Engineer: The target is thioredoxin from Amphimedon queenslandica: MFITARRDEYDIKDDADFKKRVLENKKPVVVDFHAVWCGPCRDLAPKLSKIVNSRDNKVDLAKVNIDHHQELAVNYGVAAVPTVMLMKDGKMITSFLGLISDKEIEDFVPKE

The starting antibody Fv, numbered sequentially along each chain, is: VH: EVQLQESGPSLVKPSQTLSLTCSVTGDSITSGVWSWIRKFPGNKLEYMGYIDYDGYTYYHPSLKSRISITRDTSKNQHYLQLSSVTTEDTATYYCANKWDLYWGEGTLVTVSA VL: DIVLTQSPATLSVTPGDSVSLSCRASQSIYKYLHWYQQKSHESPRLLIKYANQLASGIPSRFSGSGSGTDFTLSINSVETEDFGMYFCQQSFGPLSTFGGGTKLEIK

Analyst: All structures and binding effects here are computed by a model, not measured.

Engineer: True or false: heavy-chain Y56→N strengthens binding to the target.

Analyst: False; predicted binding gets much weaker. This CDR-H2 tyrosine rests against target H68, and with asparagine the model cannot place the antibody reliably. The ring probably helps support the starting pose.

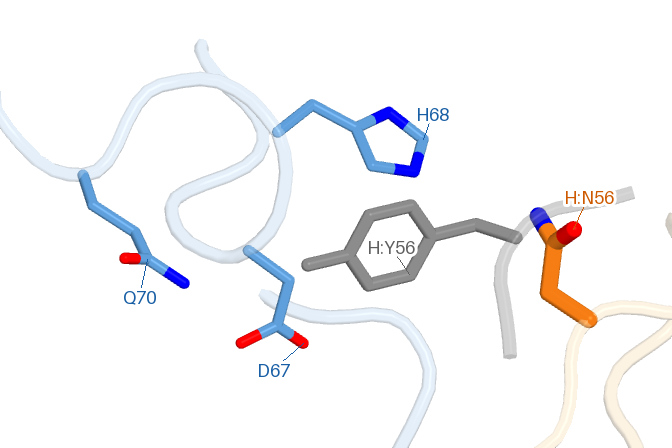
Heavy-chain Y56→N near target D67, H68 and Q70, with the old side chain gray, the new one orange and the target blue. In every panel, a dashed line is a polar contact in that particular model; the text goes by what most predictions agree on, which may be fewer bonds.

Engineer: Does heavy-chain Y56→G weaken or strengthen binding?

Analyst: It weakens it sharply in the prediction. Glycine leaves no side chain to meet target H68, and again no convincing pose emerges. The starting sequence remains the working design.

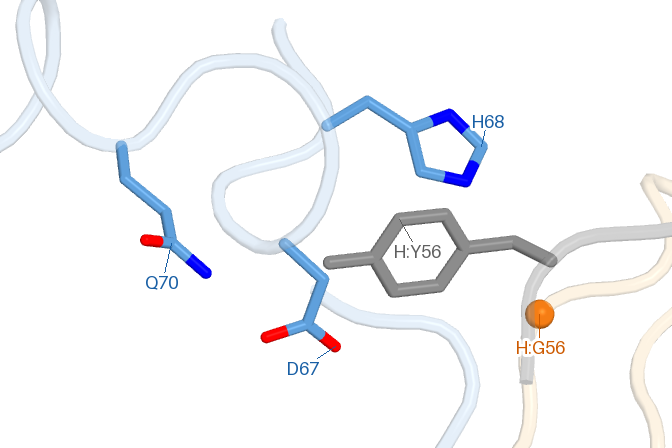
Heavy-chain Y56→G near target D67, H68 and Q70.

Engineer: Is heavy-chain D52→S with light-chain Y50→L/S91→P a gain-of-affinity combination?

Analyst: No, it reduces predicted affinity. Originally, heavy-chain D52 contacts target V36 and hydrogen-bonds to H68, while light-chain Y50 and S91 graze target R42 and W37, respectively. The new pose is uncertain, and no single edit can be blamed.

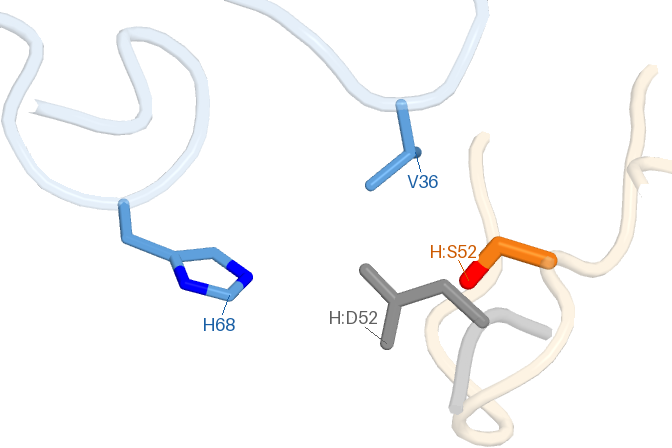
Heavy-chain D52→S near target V36 and H68.

Engineer: True or false: heavy-chain Y56→D/Y58→N strengthens binding.

Analyst: True, predicted binding improves, and this becomes the working design. Y56 lay against target H68 and Y58 brushed W37; neither replacement keeps a stable contact. Instead, the antibody shifts. Light-chain Y30 now meets target L97, light-chain Y50 meets P40, and light-chain Y32 hydrogen-bonds to the V81 backbone.

In exchange, heavy-chain W99 stops packing against target W37 and C38, and light-chain K31 loses its salt bridge to target D43. The gain seems to come from this new seating, which needs no ring at heavy-chain 56, but neither edit can take the credit alone.

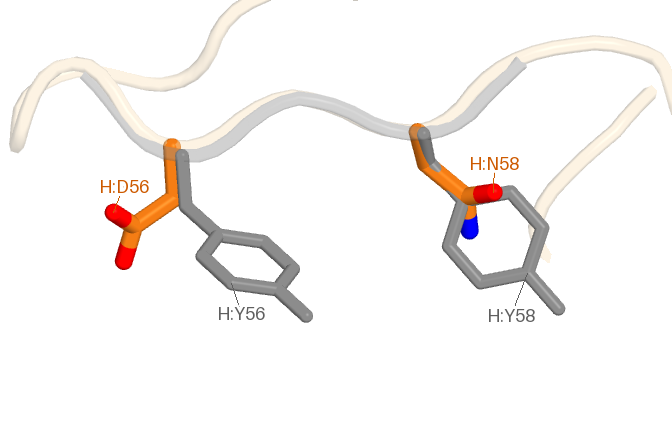
Heavy-chain Y56→D/Y58→N, with the old binder laid onto the new pose and no target residue close enough to draw.

Engineer: Does heavy-chain D100→Q weaken or strengthen binding?

Analyst: It weakens modelled binding greatly. This CDR-H3 aspartate forms a salt bridge with target R42, and the glutamine design has no dependable pose. Glutamine is polar but neutral, so the lost charge is a likely cause.

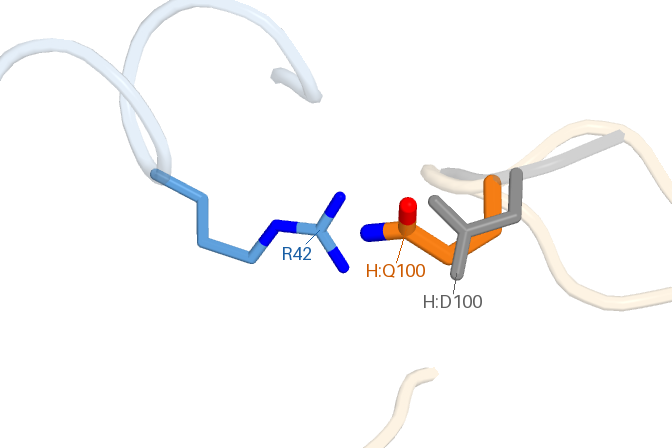
Heavy-chain D100→Q near target R42, overlaid on the earlier pose.

Engineer: Is heavy-chain Y53→F with light-chain F92→Y/P94→K a gain-of-affinity combination?

Analyst: No, predicted affinity falls steeply. Heavy-chain Y53 sits against target V36, while light-chain F92 and P94, in CDR-L3, sit against A80 and W37. With these nonpolar contacts all altered together, the model finds no clear placement, and the cause is ambiguous.

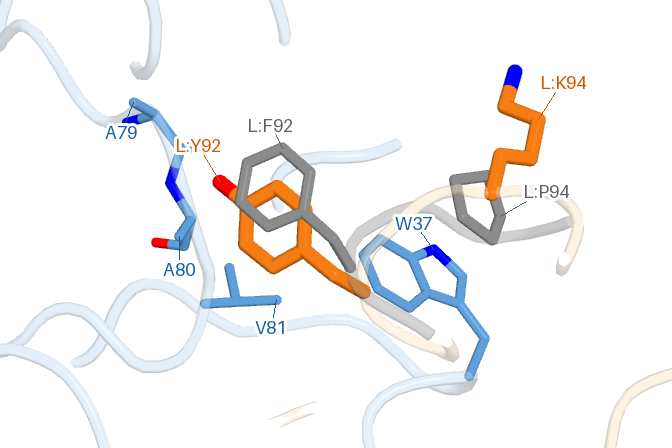
Light-chain F92→Y/P94→K near target W37, A79, A80 and V81, overlaid on the earlier pose.

Engineer: True or false: light-chain F92→Y alone strengthens binding.

Analyst: False; computed binding gets much weaker, again without a reliable pose. Tyrosine adds only a hydroxyl to the ring beside target A80, so that spot may lack room or a polar partner for it. This edit could account for the previous loss, though that does not clear the other two.

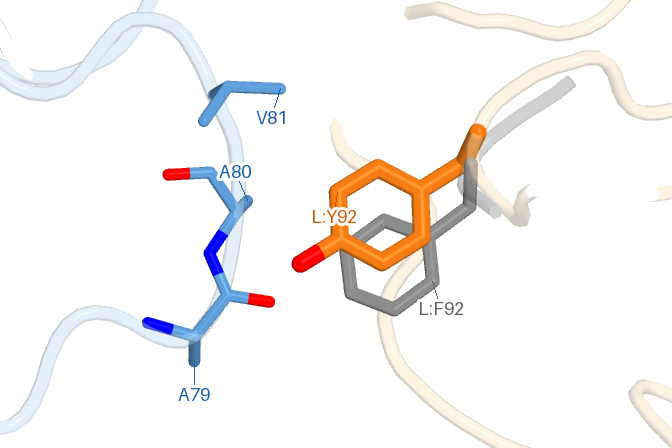
Light-chain F92→Y near target A79, A80 and V81, overlaid on the earlier pose.

Engineer: Does light-chain Y30→K weaken or strengthen binding?

Analyst: It weakens it, by prediction. Lysine still reaches target L97 from CDR-L1, but nearby light-chain Y32 loses its packing against target P40. A flexible, charged side chain probably suits leucine less well than a broad ring does.

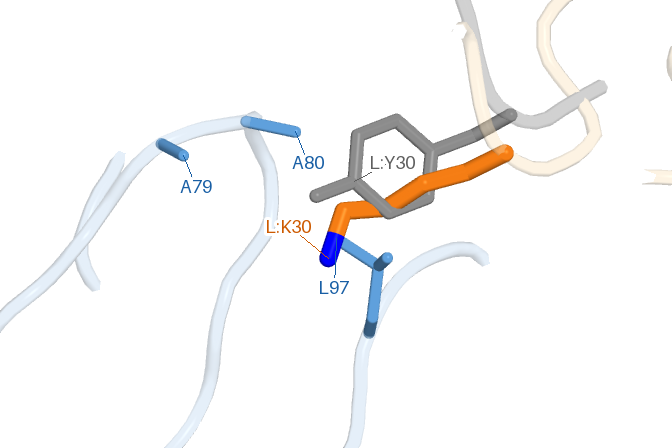
Light-chain Y30→K near target A79, A80 and L97.

Engineer: Is light-chain F92→P a gain-of-affinity edit?

Analyst: Yes, predicted affinity improves, giving a new working design. Proline gives up the contact with target A80 and only skims W37, so added contact does not explain the gain. Taken with the tyrosine result, it suggests that less bulk fits better here.

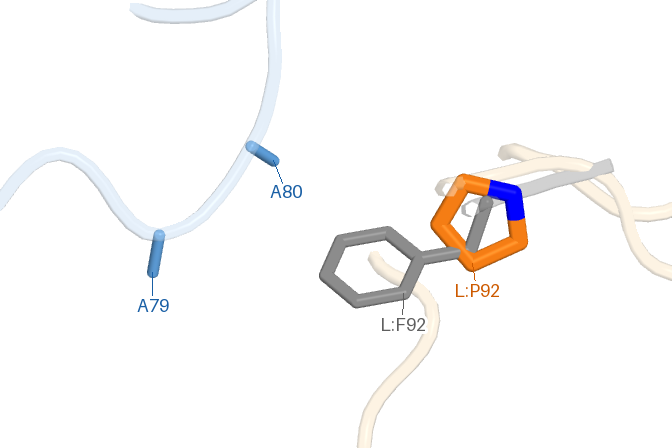
Light-chain F92→P near target A79 and A80.

Engineer: True or false: heavy-chain Y50→F/Y53→F with light-chain Y32→S strengthens binding.

Analyst: False; predicted binding is far weaker. The phenylalanines keep the tyrosines' packing against target W37 and V36, respectively, and heavy-chain V33 gains contact with V36. Serine, however, loses the hydrogen bond from light-chain Y32 to the target's V81 backbone, presumably being too short. That is the likeliest cause, although the missing heavy-chain hydroxyls may also matter.

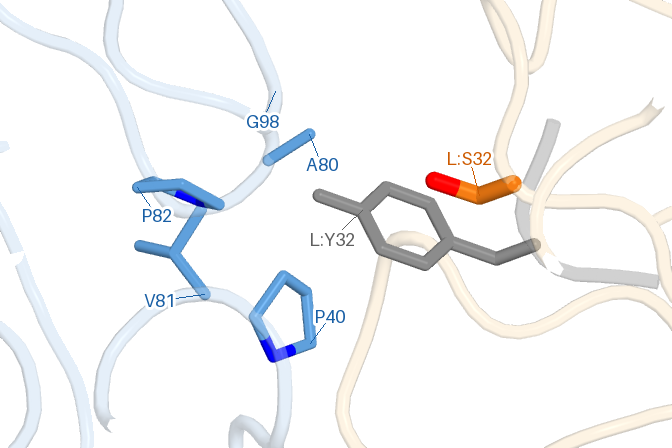
Light-chain Y32→S near target P40, V81 and P82.

Engineer: Does heavy-chain Y53→R with light-chain Y30→S weaken or strengthen binding?

Analyst: It weakens it substantially in the model. The tyrosines covered target V36 and L97, respectively, and their replacements hardly reach them. Heavy-chain V33 picks up contact with V36, apparently without compensating. Both hydrophobic spots probably favor a ring, but the two effects cannot be separated.

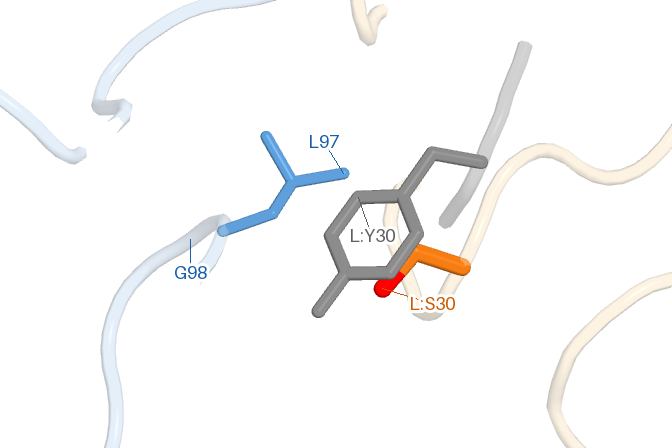
Light-chain Y30→S near target L97 and G98.

Engineer: Is light-chain A55→V/P92→S/L95→F a gain-of-affinity combination?

Analyst: Yes, predicted affinity improves, and all three edits enter the working design. Positions 55 and 95 make no lasting target contact before or after, and serine grazes target W37 just as proline did. The contacts leave this gain unexplained, though position 92 evidently need not be proline.

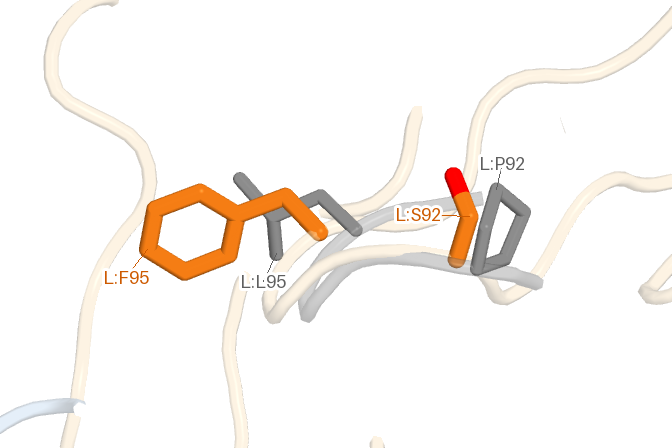
Light-chain P92→S/L95→F, with no target residue close enough to draw.

Engineer: True or false: heavy-chain D52→F/W99→Y/D100→E strengthens binding.

Analyst: False; modelled binding gets much weaker, with no trustworthy pose. D52 only brushes target V36, but W99 hydrogen-bonds to the V36 backbone and lies against G39 and R42, while D100 pairs with R42. Tyrosine repositions the hydrogen-bond donor and glutamate extends the charge, so geometry may matter even when the chemistry is similar. The bulky phenylalanine could also contribute.

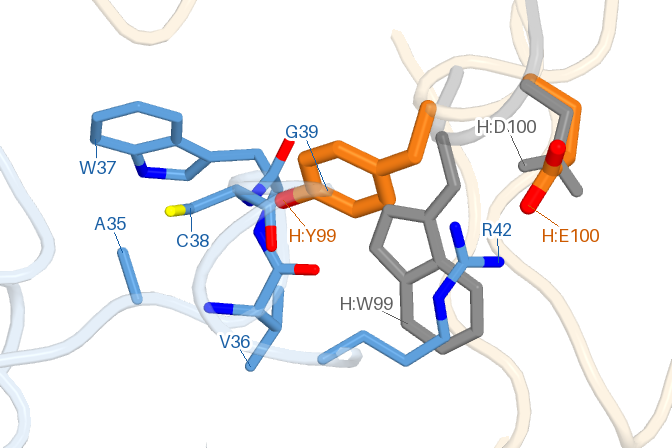
Heavy-chain W99→Y/D100→E near target V36, G39 and R42, overlaid on the earlier pose.

Engineer: Does heavy-chain Y50→D weaken or strengthen binding?

Analyst: It weakens predicted binding severely. This CDR-H2 ring nestles against target V36 and W37, and with aspartate the pose becomes uncertain. A short, charged side chain is probably a poor match for that hydrophobic pair.

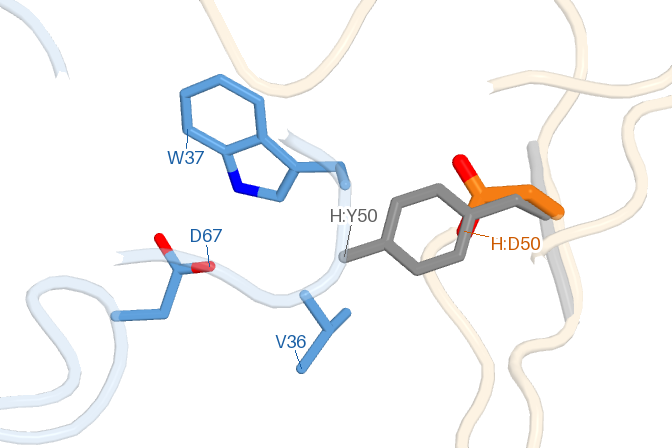
Heavy-chain Y50→D near target V36, W37 and D67, overlaid on the earlier pose.

Engineer: Is heavy-chain D54→N a gain-of-affinity edit?

Analyst: No, predicted affinity is about the same. Neither side chain makes a consistent target contact, which is probably why this charge is dispensable. The working design keeps aspartate.

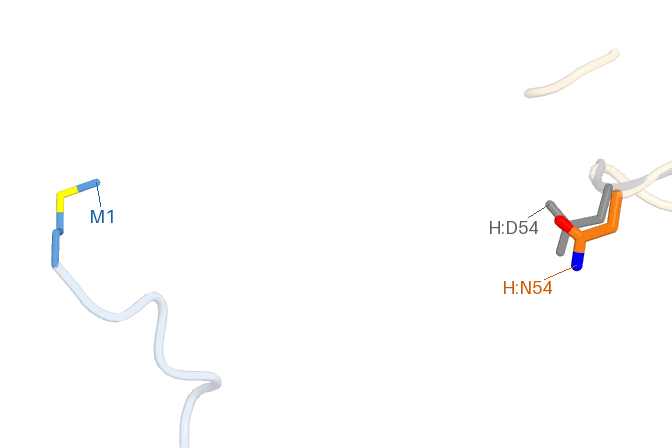
Heavy-chain D54→N near target M1.

Engineer: True or false: light-chain Y50→L strengthens binding.

Analyst: False; predicted binding is essentially unchanged. Leucine sits against target P40 as the CDR-L2 tyrosine does, suggesting that a nonpolar surface is enough there. The working design keeps tyrosine.

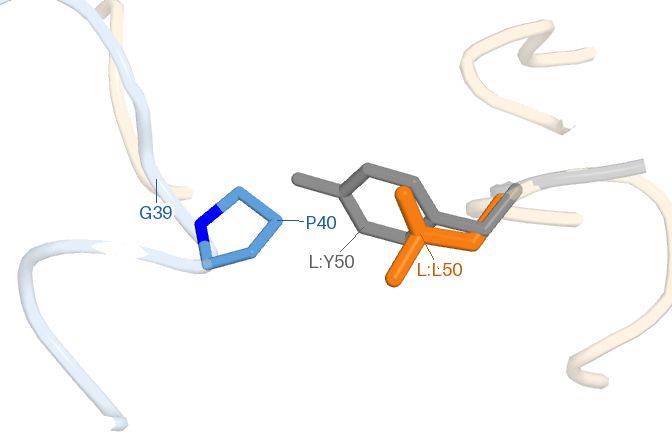
Light-chain Y50→L near target G39 and P40.

Engineer: Which design is best overall?

Analyst: The one carrying heavy-chain Y56→D/Y58→N and light-chain A55→V/F92→S/L95→F. It has a confidently modelled interface and is predicted to bind far better than the start: VH: EVQLQESGPSLVKPSQTLSLTCSVTGDSITSGVWSWIRKFPGNKLEYMGYIDYDGDTNYHPSLKSRISITRDTSKNQHYLQLSSVTTEDTATYYCANKWDLYWGEGTLVTVSA VL: DIVLTQSPATLSVTPGDSVSLSCRASQSIYKYLHWYQQKSHESPRLLIKYANQLVSGIPSRFSGSGSGTDFTLSINSVETEDFGMYFCQQSSGPFSTFGGGTKLEIK

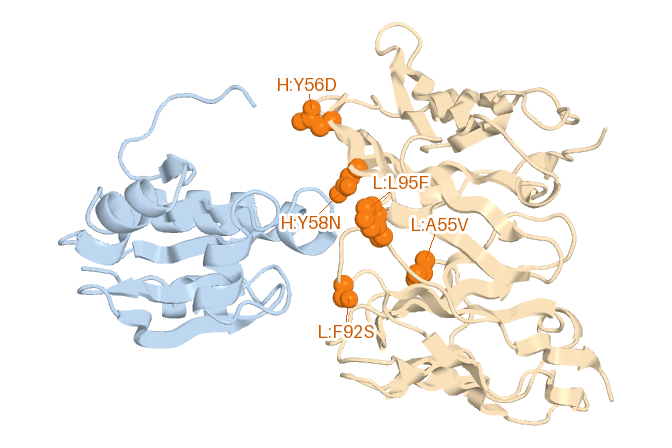
The final complex, with the target pale blue, the binder pale orange and side chains that differ from the start as orange spheres.

Engineer: What does this target want from a binder?

Analyst: The predictions favor covering its hydrophobic surface from V36 to P40, plus V81 and L97, with a few well-placed polar bonds. Heavy-chain Y50 and Y53 supply rings against target V36, while heavy-chain Y50, heavy-chain K98 and light-chain P94 meet W37. Heavy-chain W99 bonds to the target's V36 backbone, and heavy-chain D100 supplies a negative charge for R42.

On the light chain, the favored choices are a ring at 30 for target L97, a tyrosine at 32 that reaches the V81 backbone, tyrosine or leucine at 50 for P40, and a small residue at 92. The evidence for heavy-chain Y53 and W99 and light-chain Y32 and P94 rests on contacts and combined edits, and heavy-chain K98 on contacts alone.

The predictions argue against putting a charge at heavy-chain 50 or light-chain 30, neutralizing heavy-chain D100, or placing tyrosine at light-chain 92. Positions with little direct contact also deserve attention, since every retained edit ends up at one.